The target is the phage integrase SAM-like domain-containing protein from Staphylococcus epidermidis.

Target sequence: MLLKNESSLASWIDKYLEVYRKDKISNSTYQNELFIKNRILRYFGKVLIKDITPIMYQQFLNWLKEENYARSTANQSRLLLNNVLKKAYMQGAIETNLSTDCMLPYYKPQKNTMVRSK

Starting binder: SNLEIVEELFKKLESKGLDFTASVEKDKDFPDKFARLEYLEIKRIDGAEEKLKEIKGPKYNFFIDEENDDDDYVYVWPDIVLNAEEAEALLEQ

Modelled complex:
Amino acid sequence: MLLKNESSLASWIDKYLEVYRKDKISNSTYQNELFIKNRILRYFGKVLIKDITPIMYQQFLNWLKEENYARSTANQSRLLLNNVLKKAYMQGAIETNLSTDCMLPYYKPQKNTMVRSK
Amino acid sequence: SNLEIVEELFKKLESKGLDFTASVEKDKDFPDKFARLEYLEIKRIDGAEEKLKEIKGPKYNFFIDEENDDDDYVYVWPDIVLNAEEAEALLEQ
């Protein structure tokens, strides 16, 4: 039986960061992307990349809002995960390009620390 | 640096005659390491959205909230992360 890419989402994120990011971006940006990875995996755990569905991805984005993450935090998680899933699709590890059509939920402004320019 | 990008963005907003207030929010998971320019509250004047679209591009790729029905403000969501030093510098204004 031919088993194609039974690799976890975690291993795909690690490979993406190692191959495409580590030596191509600043160390501080790379460290931030490691934190984004950990946030993604807090939700997905040890899931196999082939088992991720569009509904699961949308549920992850909704979960970030439900956990009171800022919109920018959710968007950064979406951008990293989109890049990983696109690479997995282009390499044949998954049959669907999951990076399309998922949307952040709607966010309302929340008053926190305000800075007025000038 | 990302602080320089934020300062440039503020100057471009001012050059278009847009009055704004910025919200800076510490990271939920790592508040001692990261903060974010989370949103801009732009006073609604005639042509505000068109002026914002003139600024928007690869360097300033922000989301303009066109679903908000607030009569007084337009809300813009930049994707700009600041380290703790940059955030402190921005807040000291």

All structures and outcomes here are a model's predictions, plausible but untested by experiment.

## Positions 67 and 93

What happens if the binder's loops take two swaps, E to L at position 67 and Q to G at 93? The mutant ranks far worse, so the starting design remains the template, our best so far. L67 still leans on target Y106, and G93 gains a backbone hydrogen bond to target R116. However, binder D65 loses its hydrogen bond to Y106 and binder W77 leaves target K108, which may explain the drop.

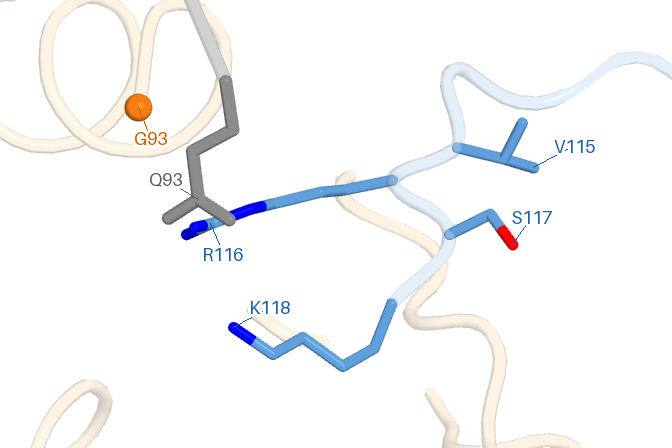
Q to G at 93 near target V115 to K118, with the old side chain gray, the new orange and target residues blue. Each close-up shows one of several predicted models, with close polar atoms joined by dashes; some don't hold up in repeat predictions, and the text doesn't count them.

## Positions 24 and 79

How about V to I at 24 in strand 1, with D to T at 79 in strand 4? The ranking holds steady, and the template stays. I24 pairs backbones with target M114, while T79 keeps the hydrogen bond to target N75 and adds packing on S72 and Q76. Losses elsewhere, including binder D29's salt bridge to target R42, may offset this.

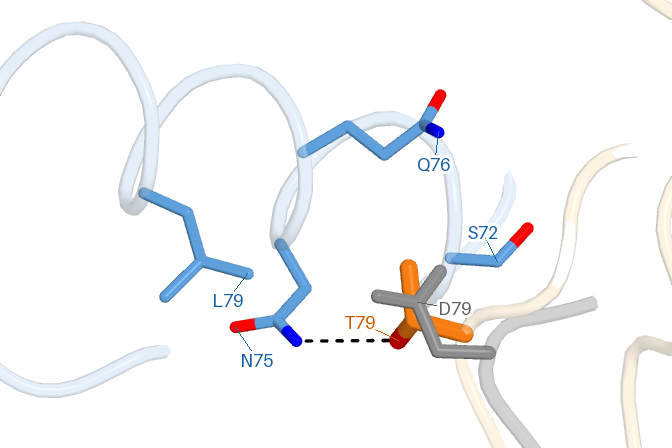
D to T at 79, with target S72, N75, Q76 and L79.

## Positions 25, 52 and 78

What comes of E to V at 25, L to I at 52 and P to V at 78? The modelled interface deteriorates sharply, and the swaps are dropped. V25 in strand 1 only grazes the target, helical position 52 makes no steady contact either way, and loop position 78 loses a faint touch on target S72. These contacts explain little, though losing proline could loosen the loop holding binder W77.

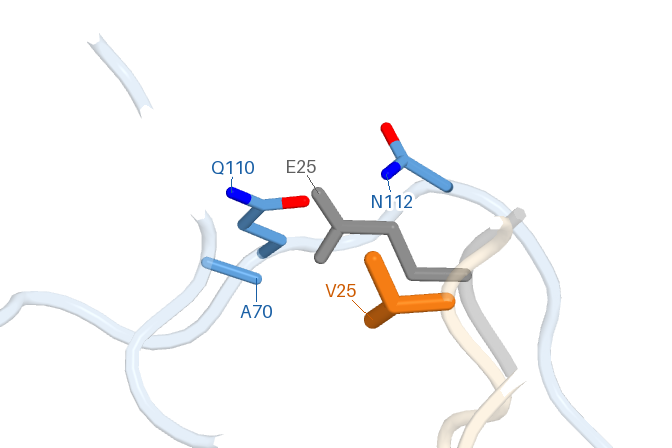
E to V at 25, with target A70, Q110 and N112.

## Positions 20, 30 and 36

And F to Y at 20, F to I at 30 and R to Y at 36? This mutant outperforms in silico and becomes the template. Y20 in strand 1 now packs on target K118 and pairs with its backbone, while loop residue I30 keeps the contact with target F35. In strand 2, Y36 still sits on target S72 and T73, giving up a hydrogen bond to Q76 but removing a positive charge beside target R39. Less repulsion may help, though no swap is tested alone.

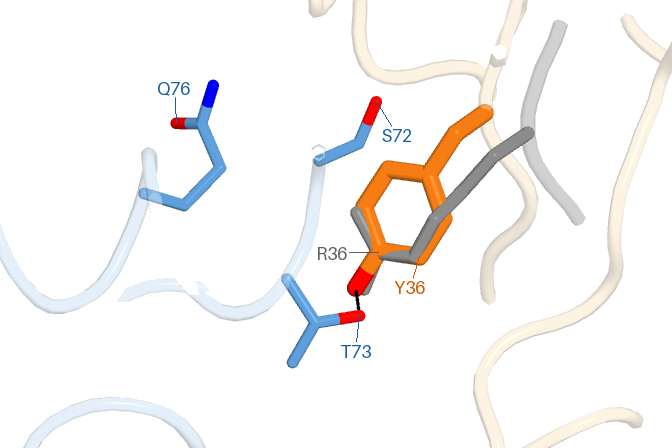
R to Y at 36, with target S72, T73 and Q76.

## Positions 29, 65 and 67

What if three loop acids change: D to S at 29, D to K at 65 and E to S at 67? The mutant ranks far worse and is discarded, with no reliable placement on the target. D29 had salt bridges to target R39 and R42, and D65 and E67 lay against target Y106. Stripping negative charge probably suits this basic surface poorly.

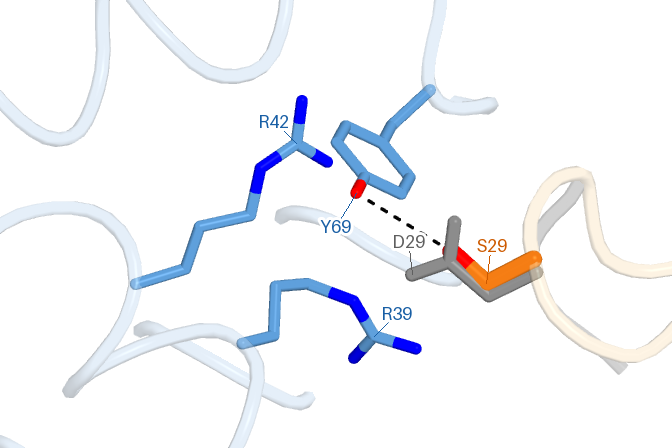
D to S at 29, with target R39, R42 and Y69.

## Positions 7, 75 and 83

Where do E to Q at 7, Y to F at 75 and N to D at 83 lead? To about the same rank, leaving the template in place. Q7 in helix 1 gives up a salt bridge to target R116, and D83 in strand 4 loses a marginal touch on S28. F75 in strand 3 packs on target P109 as tyrosine did, suggesting the hydroxyl is dispensable.

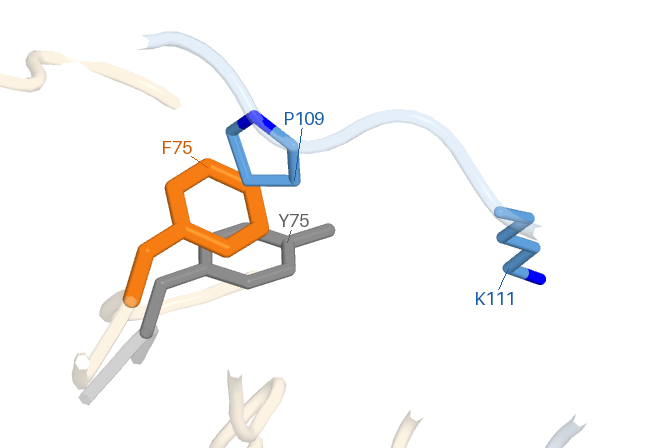
Y to F at 75, with target P109 and K111.

## Positions 25, 37 and 38

What do E to Q at 25, L to N at 37 and E to Q at 38 do? They underperform badly in silico, and none is kept. Q25 stays on target T113, and N37 gains a hydrogen bond to target S72. But beside it in strand 2, Q38 loses glutamate's hydrogen bonds to S72 and the target backbone at R71 and S72. A charged acceptor probably suits those backbone groups better than an amide.

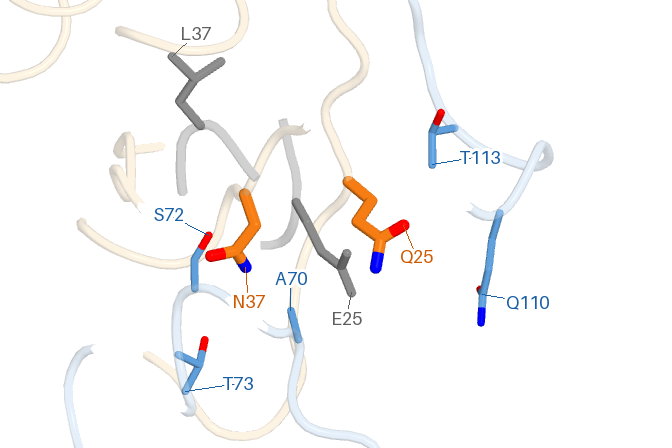
E to Q at 25 and L to N at 37, with target A70, S72, T73, Q110 and T113.

## Positions 21, 38 and 93

How do T to Q at 21, E to R at 38 and Q to E at 93 fare? The mutant ranks far worse and is set aside. E93 forms a salt bridge with target R116, but Q21 in strand 1 loses its packing on target V115 and hydrogen bond to S117. R38 abandons the target's R71 and S72, as might be expected when a donor replaces an acceptor.

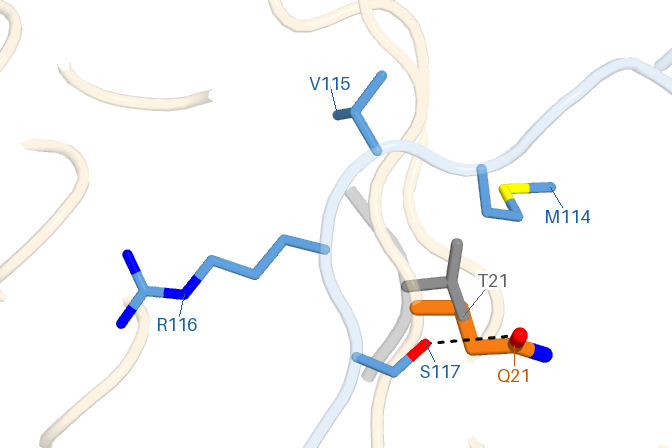
T to Q at 21, with target M114 to R116 and S117.

## Positions 38, 67 and 79

Suppose we try E to D at 38, E to A at 67 and D to G at 79? The modelled interface deteriorates, so the template stands. The shorter D38 still bonds to target S72 but loses A70 and R71, while A67 stays on target Y106. G79 forfeits a salt bridge to R71 and hydrogen bonds to S72 and N75. Either loss could weaken the hold on this target helix.

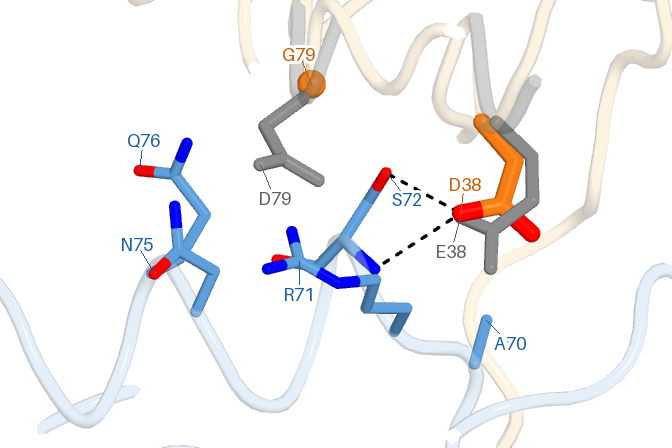
E to D at 38 and D to G at 79, with target A70, R71, S72, N75 and Q76.

## Positions 10 and 77

What about F to Y at 10 and W to D at 77? The mutant underperforms heavily in silico, finds no dependable pose and is dropped. F10 in helix 1 rested on target R116, and W77 spanned target R71, Y107, K108 and P109. Trading that broad ring for a small acid is the likelier cause, since tyrosine preserves the ring at 10.

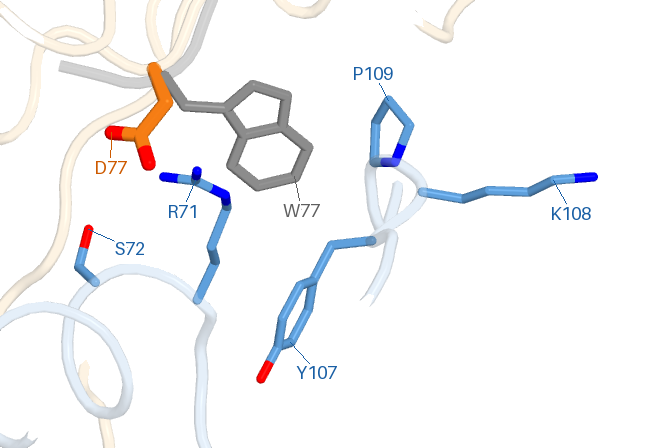
W to D at 77, overlaid on the template's pose, with target R71, S72 and Y107 to P109.

## Positions 21 and 28

What follows from T to I at 21 and K to R at 28? A worse ranking, and neither carries forward. Loop residue R28 keeps target Y69 and trades packing on N68 for a hydrogen bond to the backbone of target E67. I21 has no hydroxyl to bond with target S117. The pose also shifts, and binder F10 and Y20 leave target R116 and K118, which may be the main cost.

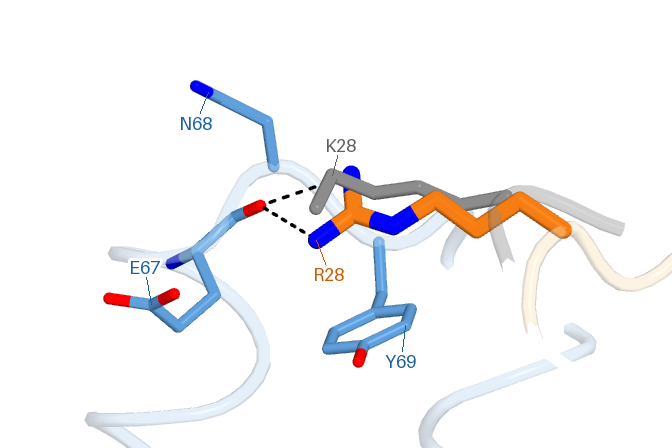
K to R at 28, with target E67, N68 and Y69.

## Positions 24, 30 and 81

How does the template take V to I at 24, I to V at 30 and V to L at 81? The modelled interface improves, and this mutant takes over as template. I24 merely brushes target T113, losing the backbone pairing with M114, and V30 stays on target F35. In strand 4, the longer L81 moves from target Q76 to N32, while binder Y36 picks up Q76 and K33 returns to F35. A snugger fit against the target's helices may be the shared benefit.

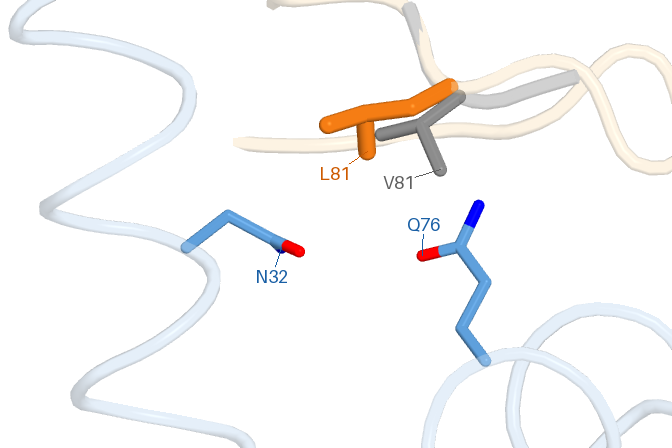
V to L at 81, with target N32 and Q76.

## Positions 77 and 79

What is the effect of W to F at 77 and D to H at 79? The mutant ranks far worse, with no trustworthy pose, and the template is unchanged. Phenylalanine offers less surface to the target patch from R71 to P109, and histidine puts a ring where aspartate bonded to target N75. Either could be responsible.

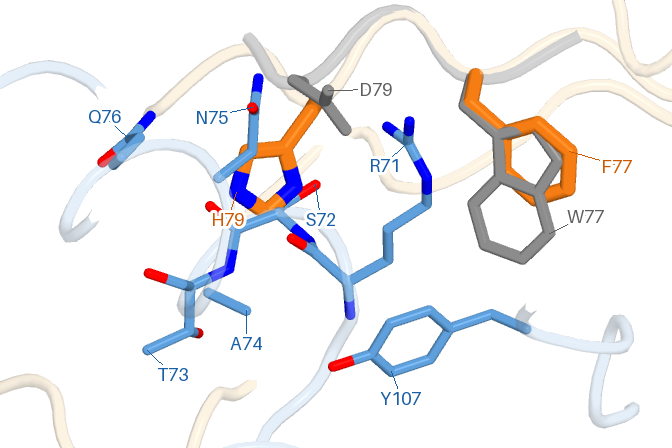
W to F at 77 and D to H at 79, overlaid on the template's pose, with target R71 to Q76 and Y107.

## Positions 23 and 27

And S to Y at 23, with D to E at 27? The pair outperforms in silico, giving a new template. Where serine hardly reached the target from strand 1, Y23 lies across target N112, T113 and M114. Loop residue E27 keeps the salt bridge to target R39 and also hydrogen-bonds to T73. Both seem to use their extra reach to add contacts.

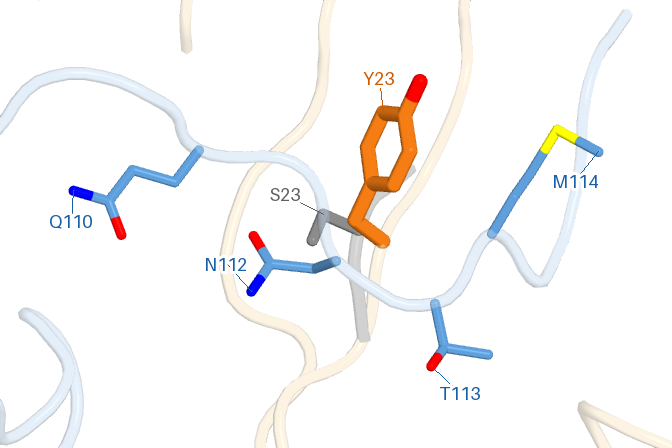
S to Y at 23, with target Q110, N112, T113 and M114.

## Positions 7, 10 and 79

What results from E to S at 7, F to A at 10 and D to Q at 79? The modelled interface deteriorates severely, leaving no credible pose, and the swaps are rejected. E7 and F10 held target R116 by charge and packing, while D79 had a salt bridge to target R71. Loosening both arginines together may be too much.

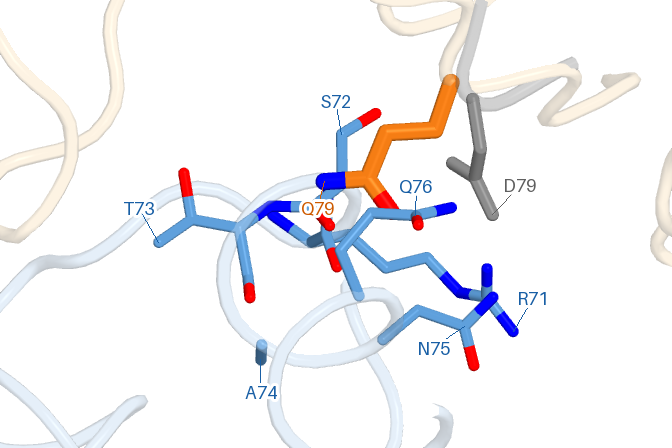
D to Q at 79, overlaid on the template's pose, with target R71 to Q76.

## Positions 21, 24 and 63

What changes with T to A at 21, I to L at 24 and F to Y at 63? The mutant ranks level with the template, which stays. A21 loses the hydrogen bond to target S117, so that bond seems dispensable. L24 keeps isoleucine's backbone pairing with target T113 and packing on V115, and loop residue Y63 rests on target R71 as phenylalanine did.

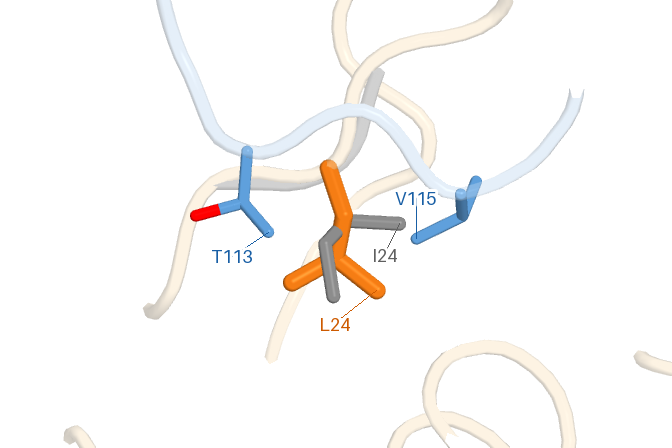
I to L at 24, with target T113 and V115.

## What the target wants

The best design is the template carrying Y20, Y23, I24, E27, V30, Y36 and L81, and it ranks far better than the start.

Final binder: SNLEIVEELFKKLESKGLDYTAYIEKEKDVPDKFAYLEYLEIKRIDGAEEKLKEIKGPKYNFFIDEENDDDDYVYVWPDILLNAEEAEALLEQ

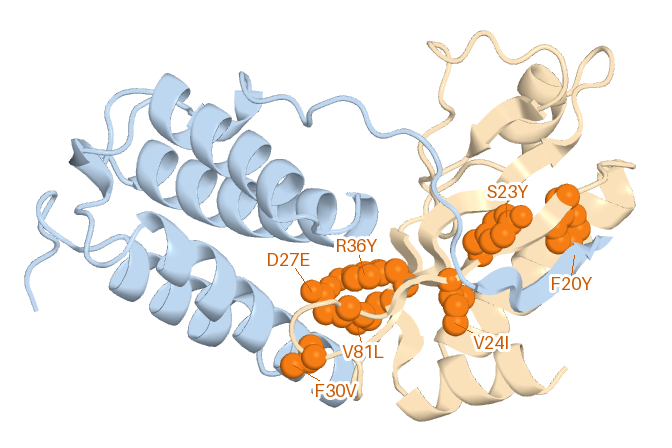
The final complex, with the target pale blue, the binder pale orange and changed side chains as orange spheres.

The predictions favor a binder whose strand 1 pairs with the target's T113 to K118, with tyrosines at 20 and 23 and an aliphatic residue at 24. They favor broad rings on exposed patches: binder W77 on target R71 and Y107 to P109, F34 around target F35, F10 on R116, and an uncharged Y36 on S72 and Q76.

Acids suit binder positions 27 and 29, facing target R39, and glutamate suits 38, at the backbone of target R71 and S72. Position 79 appears to want a small polar residue, aspartate or threonine, that bonds to target N75. Positions 63 and 75 accept either phenylalanine or tyrosine.

Because swaps came in groups, individual blame is uncertain, but the predictions discourage shrinking W77, replacing E38, enlarging residue 79, or stripping acids from the loops facing target R39 and Y106.